Our target is a hemerythrin-like domain-containing protein from Actinomycetes.

Its sequence: MADITSLILDDHDWFRRQFARLDDLTDPAGLAEVWQPLADLLDVHARAEEEIFYPHLLRRGADAEEETLDAIGDHNDIRDGVHEAALHPVGSTAWHAAVNKARFANSEHMAEEEDEGLADFRRHADPGLREELGRRFLEFKRQHEGARDLDVSDLDPQEYVEQELGDRPADASLGIGSLKEQD

The starting minibinder: SDDLEEHYKRKRARKALGYLIFMAKYLLRLLEKSNDEEAAEFYFAKIQSLIEDIRELIDSLEYDEEIEEFREELDEIEEFVEELYERFRR

Predicted structure:
Amino acid sequence: MADITSLILDDHDWFRRQFARLDDLTDPAGLAEVWQPLADLLDVHARAEEEIFYPHLLRRGADAEEETLDAIGDHNDIRDGVHEAALHPVGSTAWHAAVNKARFANSEHMAEEEDEGLADFRRHADPGLREELGRRFLEFKRQHEGARDLDVSDLDPQEYVEQELGDRPADASLGIGSLKEQD
Amino acid sequence: SDDLEEHYKRKRARKALGYLIFMAKYLLRLLEKSNDEEAAEFYFAKIQSLIEDIRELIDSLEYDEEIEEFREELDEIEEFVEELYERFRR
């Protein structure tokens, strides 16, 4: 039921709908009402993917490294747009420019992720793993609702990938066998 | 890893170019709908700054057909900016 790939796609559909709602509004109060929940979830969604999805995508091999580097770059652009929007009066030209930065980066990210990592994970990852990650994804979103207690600083993409690959168990780096001491 | 880093940097540059073109087109729509002279002057200035950034980025990248398509989009943007500028002089 709680497949992480489906949950990510649900968020993507929601983002598309909220950005479209902004196109119909001109008044600052209406814009803020749509934007604030959208901005919050953009930040939470990116961090949830960085904490839960991408570490497991990277374990699937070197082909995921390029996609992960680009995704972190896109997440940084999204976070930058969200942060910059908060510095300007809602509805101002500068506010719209910042929102459009986040919108553009998110659109590029969603399209690539849907075509690459999500499709690969859905085809090749164990269904039980996808369900487990889905539960973690939902819990992460609950814990950080409204972007509370969330670090939204940019990440260095190469440093992120190196750190996540360095966290793999040493026996996983050797390939295939199971650990005897864990039997 | 050198190949991966080079590939990544080129991909980021093309995304930045796409974003700048997207923003220029967005501001052009705002300019087209503007009936306030002060706002129009602001939009013209921002769009010109974006055009310069787009041209500089295009010129910094190795030529290929995708980059040439961006150059054609930029030419169209510049042409429309000139058309709007003449409209506002009246």

Every structure and binding change we discuss comes from computer prediction, with nothing measured at the bench.

We begin with G18->R/M23->R, in the binder's first helix. G18 only grazes the target's F104, while M23 rests against its A97 and N100. Predicted binding is sharply reduced, and the mutant has no reliable placement on the target. Either long, charged side chain might crowd the interface, so we keep the starting design as the parent.

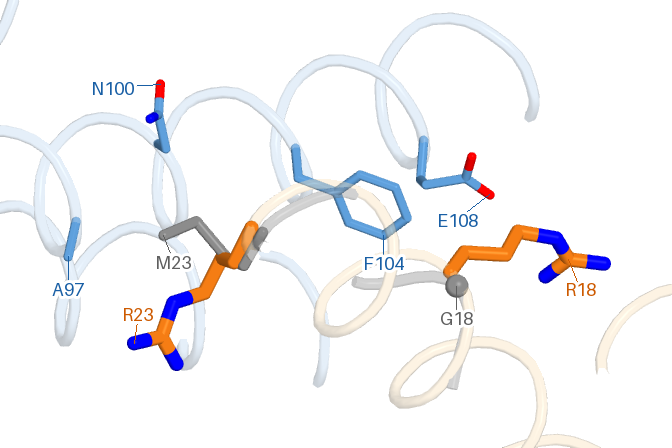
G18->R/M23->R laid onto the parent's pose near target A97, N100, F104 and E108, with old side chains gray, new ones orange and target residues blue. Each close-up shows one of several predicted models, with close polar atoms joined by dashes; the text goes by what most predictions agree on, which may be fewer bonds.

Now take M23->R alone, replacing the methionine that lies on target A97 and N100. This is predicted to weaken binding greatly, again leaving the pose uncertain. So this one change suffices for the loss. Probably a small nonpolar patch like A97 suits methionine but offers nothing to balance arginine's charge.

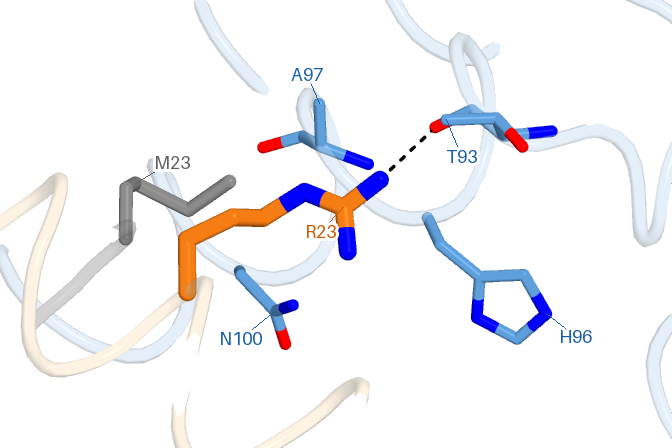
M23->R with target T93, H96, A97 and N100.

Next comes Y26->A/F42->E/Y43->R. Y26, in the first helix, leans on the target's H96; in the second helix, F42 contacts its T93 and Y43 just brushes it. Predicted binding is improved, and this mutant becomes the parent. A26 has no lasting contact, while E42 and R43 meet T93 much as their predecessors did. The binder's K46 gains a salt bridge to target E84, and M23 lets go of N100. Shedding bulky rings may let the helices settle better, but we cannot credit any single change.

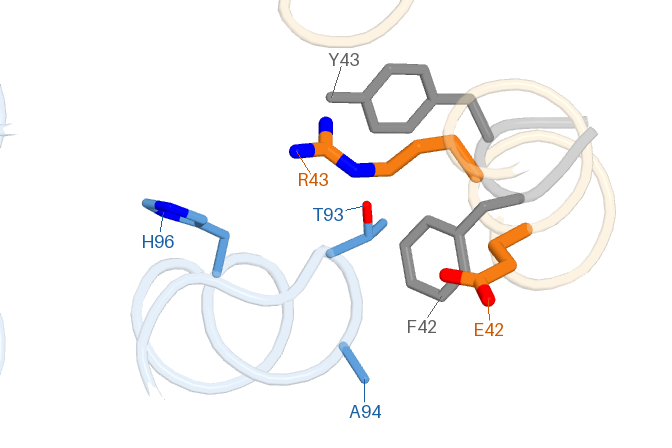
F42->E and Y43->R near target T93, A94 and H96, with the old binder laid onto the new pose.

With K15->R, we turn to a first-helix lysine that forms salt bridges with the target's D74 and E112. Predicted affinity is higher, and we carry the change forward. Arginine keeps those partners and also pairs with and lies against E108. Its broad charged tip plausibly spans this acidic cluster well, although the binder's K11 loses its bridge to D70 and R12 its hydrogen bond to the G73 backbone.

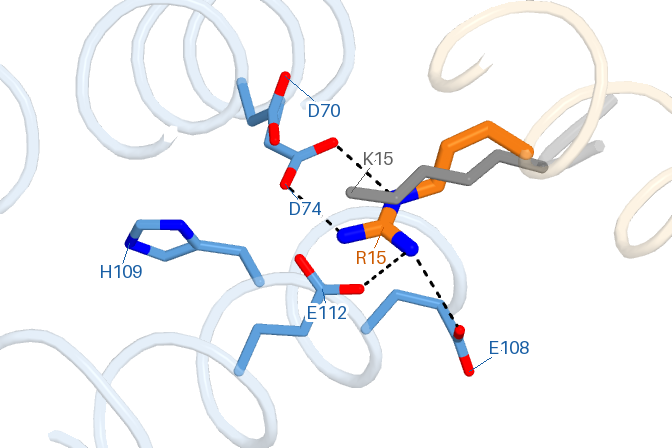
K15->R among target D70, D74, E108, H109 and E112.

Consider R15->S/R43->E. R15 bridges target D74, E108 and E112, and R43 sits at the fringe of T93. The pair is predicted to be harmful, so the parent stays. Serine manages only a hydrogen bond to E108, while E43 settles against T93 and the binder's K11 picks up D74. The lost charge at 15 is the likely cost, though the charge reversal at 43 could contribute.

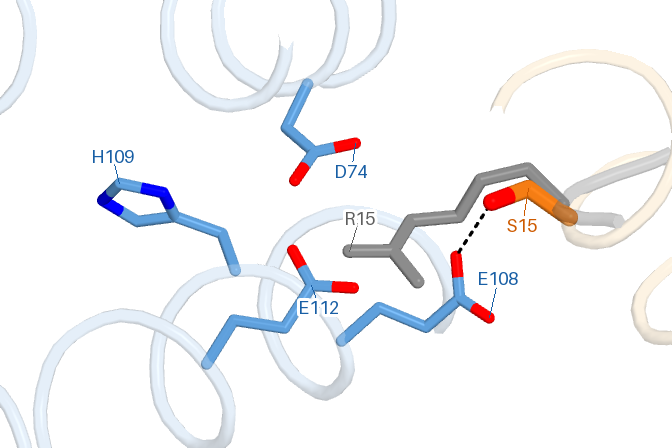
R15->S beside target D74, E108, H109 and E112.

The next mutant is Y19->N/M23->R/A39->L. Y19, in the first helix, lies on the target's K101 and F104; neither M23 nor the second helix's A39 holds a steady contact in this parent. Predicted affinity is far lower, and no dependable pose emerges. Since arginine at 23 was damaging alone, we learn little about the other two changes.

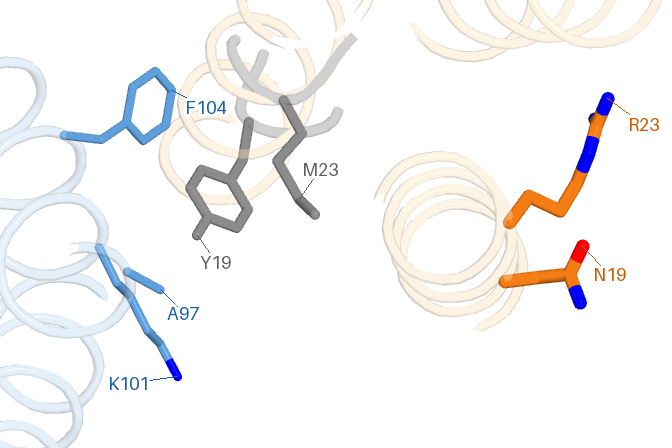
Y19->N and M23->R laid onto the parent's pose near target A97, K101 and F104.

In H7->R/K11->V/M23->R, all the changes fall on the first helix. H7 touches target E66 and hydrogen-bonds to D70, K11 rests on D70 and pairs with E112, and M23 has no firm partner. Together they are predicted to destabilize the complex severely, leaving its arrangement unclear. Valine cannot make lysine's salt bridge, but with R23 present we cannot apportion the damage.

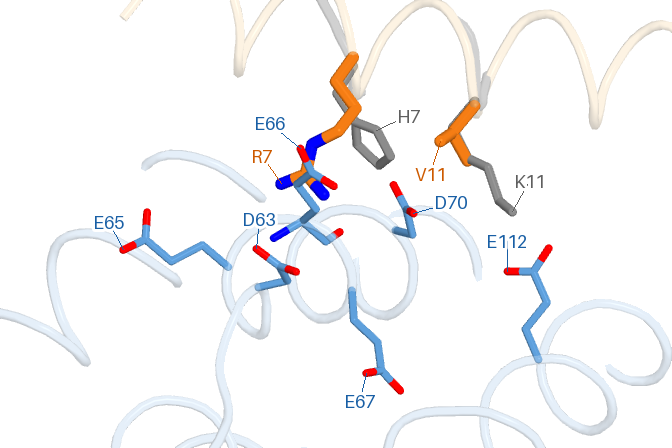
H7->R and K11->V laid onto the parent's pose near target D63, E65, E66, E67, D70 and E112.

What about R12->L/F22->M? In the first helix, R12 lies over the target's G73 and forms salt bridges with D74 and D77, while F22 contacts N100. Predicted binding is greatly reduced, with no trustworthy pose. Leucine would leave those aspartates without their partner, a plausible cause, although F22 loses its ring in the same step.

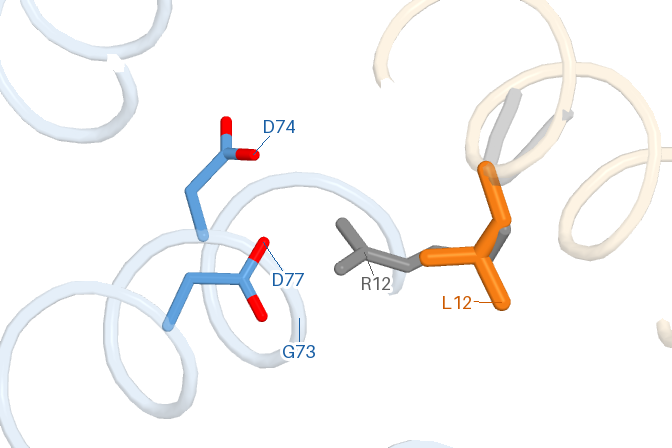
R12->L laid onto the parent's pose near target G73, D74 and D77.

Here is H7->R by itself, replacing the histidine that meets target E66 and D70. It is predicted to be very harmful, and the binder has no clear placement. You might expect arginine to suit acidic neighbors, and the contacts do not explain the loss. Perhaps this spot needs histidine's compact shape.

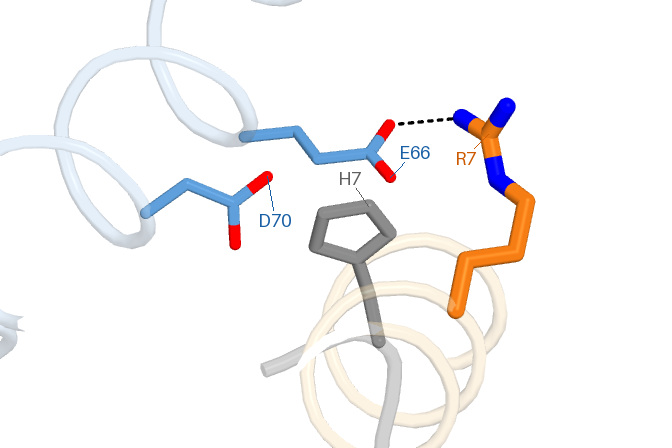
H7->R beside target E66 and D70.

Then we have L4->F/R12->L. L4, near the start of the first helix, nestles against the target's E65, E66 and L69, and R12 pairs with D74 and D77. This mutant is predicted to weaken binding drastically and yields no convincing pose. Both mutants carrying L12 fare alike, which casts suspicion on the lost charge. Still, that change is never isolated, and phenylalanine may be too bulky at 4.

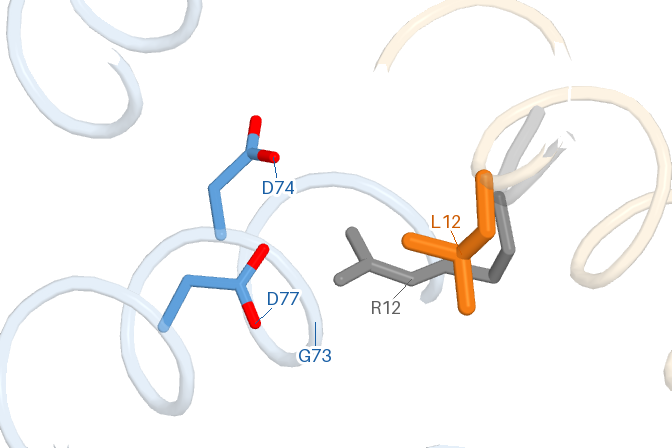
R12->L, from the L4->F/R12->L mutant, laid onto the parent's pose near target G73, D74 and D77.

Now look at Y19->N/K46->M. Y19 covers target K101 and F104, while K46, in the second helix, has no steady partner in this parent. Predicted binding is greatly improved, and we have a new parent. Asparagine keeps the tyrosine's neighbors and adds a hydrogen bond to the K101 backbone, and methionine lies against T93 and A94. Elsewhere, the binder's K11 regains its bridge to D70, F22 reaches R103, and M23 touches A97. A smaller residue at 19 may let the helix sit closer while M46 supplies nonpolar contact, but we cannot separate their contributions.

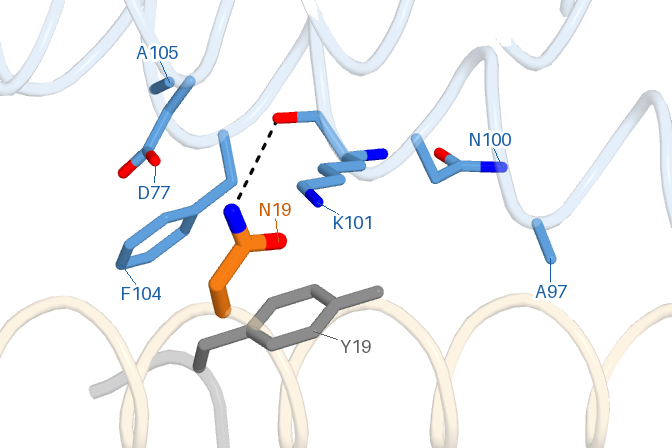
Y19->N with target D77, A97, N100, K101, F104 and A105.

On this parent we try G18->R/M23->R/L30->M, all in the first helix. G18 skims the target's F104, M23 now lies across A97, N100 and K101, and L30 touches H96. Predicted affinity is much lower, and the pose becomes unreliable. R23 is again the obvious suspect, masking whatever the other changes do.

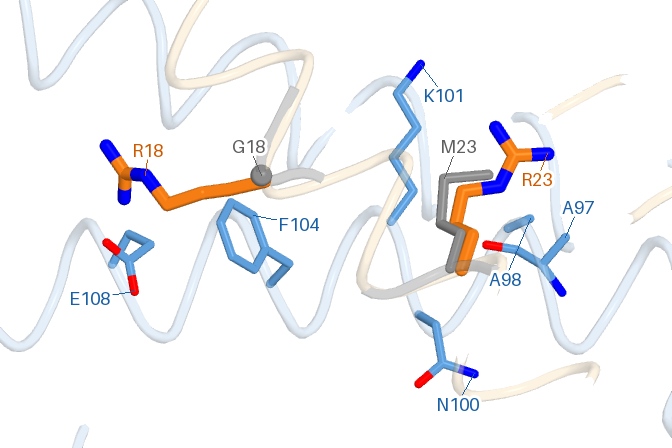
G18->R and M23->R laid onto the parent's pose near target A97, A98, N100, K101, F104 and E108.

We revisit M23->R alone, with the methionine seated on target A97, N100 and K101. The change is predicted to destabilize the complex strongly, and no credible pose remains. The loss therefore holds in two different parents. Arginine would probably bury its charge here, close to the target's own positive K101.

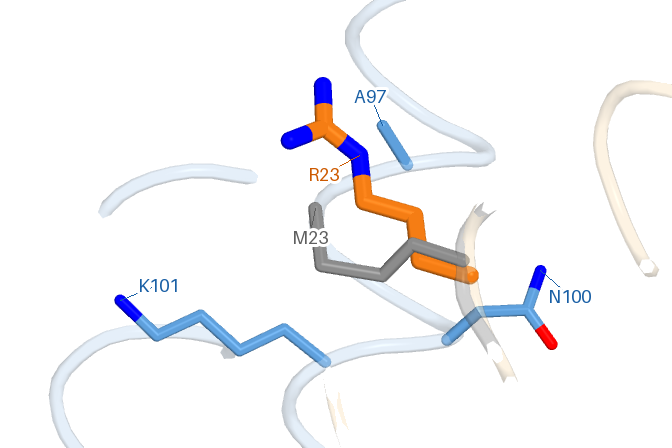
M23->R laid onto the parent's pose near target A97, N100 and K101.

R15->K restores the original residue where arginine engages target D74, E108 and E112. Predicted binding is essentially unchanged, and the parent keeps R15. Lysine gives up E108 but bridges D70, D74 and E112. The binder's R12 also gains bonds to D70, while H7 loses its hydrogen bond there. These acids seem able to trade partners, so arginine's earlier advantage apparently depends on the rest of the design.

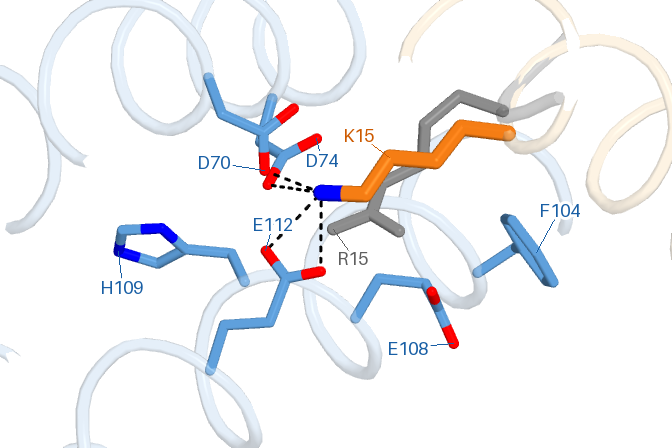
R15->K among target D70, D74, F104, E108, H109 and E112.

Our next mutant is G18->N/F22->S/E42->L. G18 is just within reach of the target's F104, F22 spreads over N100, R103 and F104, and E42 touches and hydrogen-bonds to T93. Predicted binding is heavily reduced, with no well-defined pose. Serine would remove a broad packing surface and leucine a hydrogen bond, while asparagine adds bulk near F104. Any of these could matter.

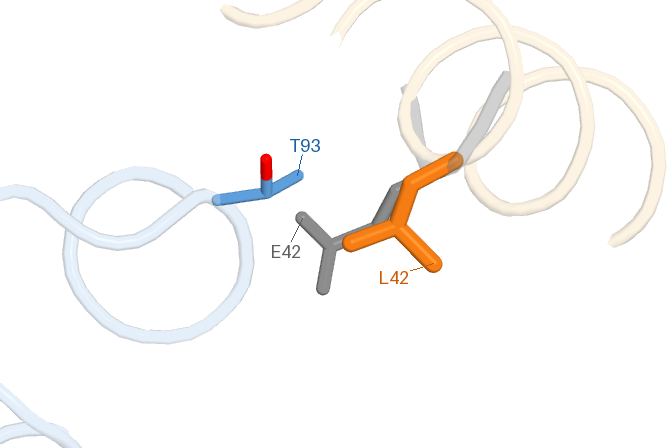
E42->L laid onto the parent's pose near target T93.

Take L30->M on its own, at the leucine that rests on target H96. It is predicted to weaken binding, so leucine stays. Methionine still reaches H96, but the binder's L27 loses contact with A97. The shorter, branched leucine may hold this end of the helix in a better position.

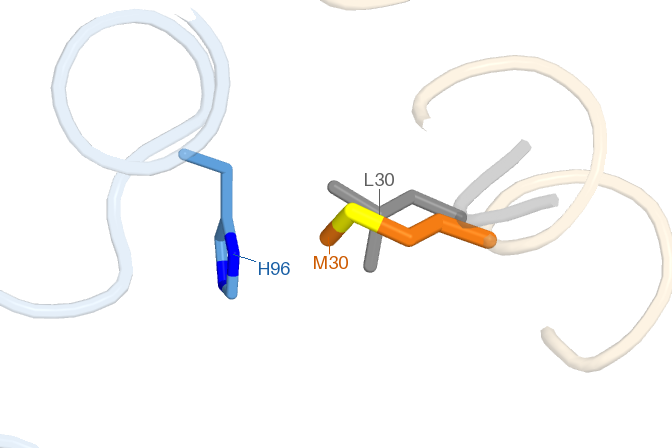
L30->M beside target H96.

With R15->Y, we return to the arginine paired with the target's D74, E108 and E112. Predicted affinity is far lower, and the binder cannot be placed with confidence. A bulky, neutral ring probably fits this acidic cluster poorly. That agrees with the rest of the series, where lysine and arginine both serve and the serine mutant falls behind.

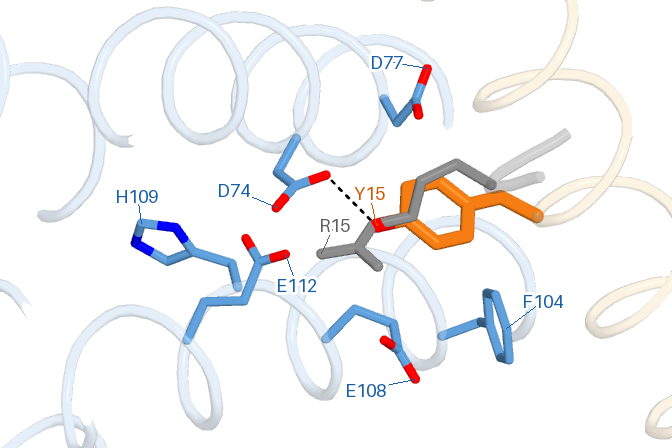
R15->Y with target D74, D77, F104, E108, H109 and E112.

The best design is thus the Y19->N/K46->M mutant, which also carries K15->R/Y26->A/F42->E/Y43->R. Its predicted binding is greatly improved over the start, and its interface is modelled with confidence.

Its sequence: SDDLEEHYKRKRARRALGNLIFMAKALLRLLEKSNDEEAAEERFAMIQSLIEDIRELIDSLEYDEEIEEFREELDEIEEFVEELYERFRR

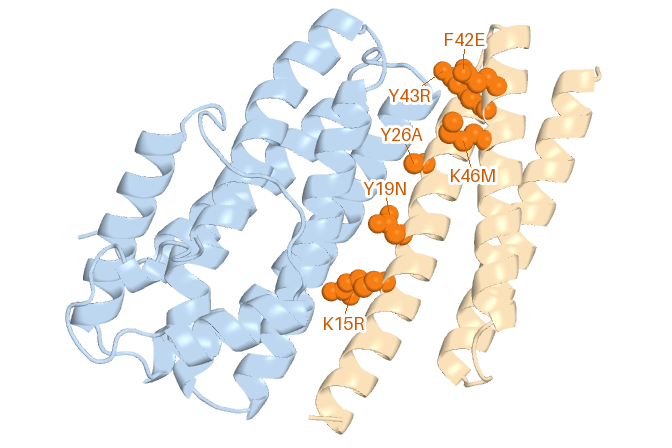
The final complex, with the target pale blue, the binder pale orange and the side chains that differ from the start as orange spheres.

So what does this target want? The predictions favor a first helix that presents positive charge to the acidic patch of D70, D74, D77, E108 and E112. That means arginine or lysine at binder position 15, supported by K11 and R12. Beside them, L4 and Y8 cover target L69, and histidine at 7 meets E66 and D70.

Farther along, the predictions favor uncharged side chains. The binder's N19 bonds to the K101 backbone, F22 and M23 cover the surface from A97 to F104, and a small A26 sits by N100, with L27 on T93 and A97 and L30 on H96. From the second helix, polar E42 and R43 hydrogen-bond to target T93, while M46 packs against T93 and A94. The residues at 19, 26, 42, 43 and 46 arrived in groups, so their individual worth remains open.

The clearest things to avoid, by these predictions, are arginine at 7 or 23 and tyrosine at 15, with a milder penalty for methionine at 30. Removing the charge at 12, shrinking F22 and enlarging G18 also look risky, though we see them only alongside other changes.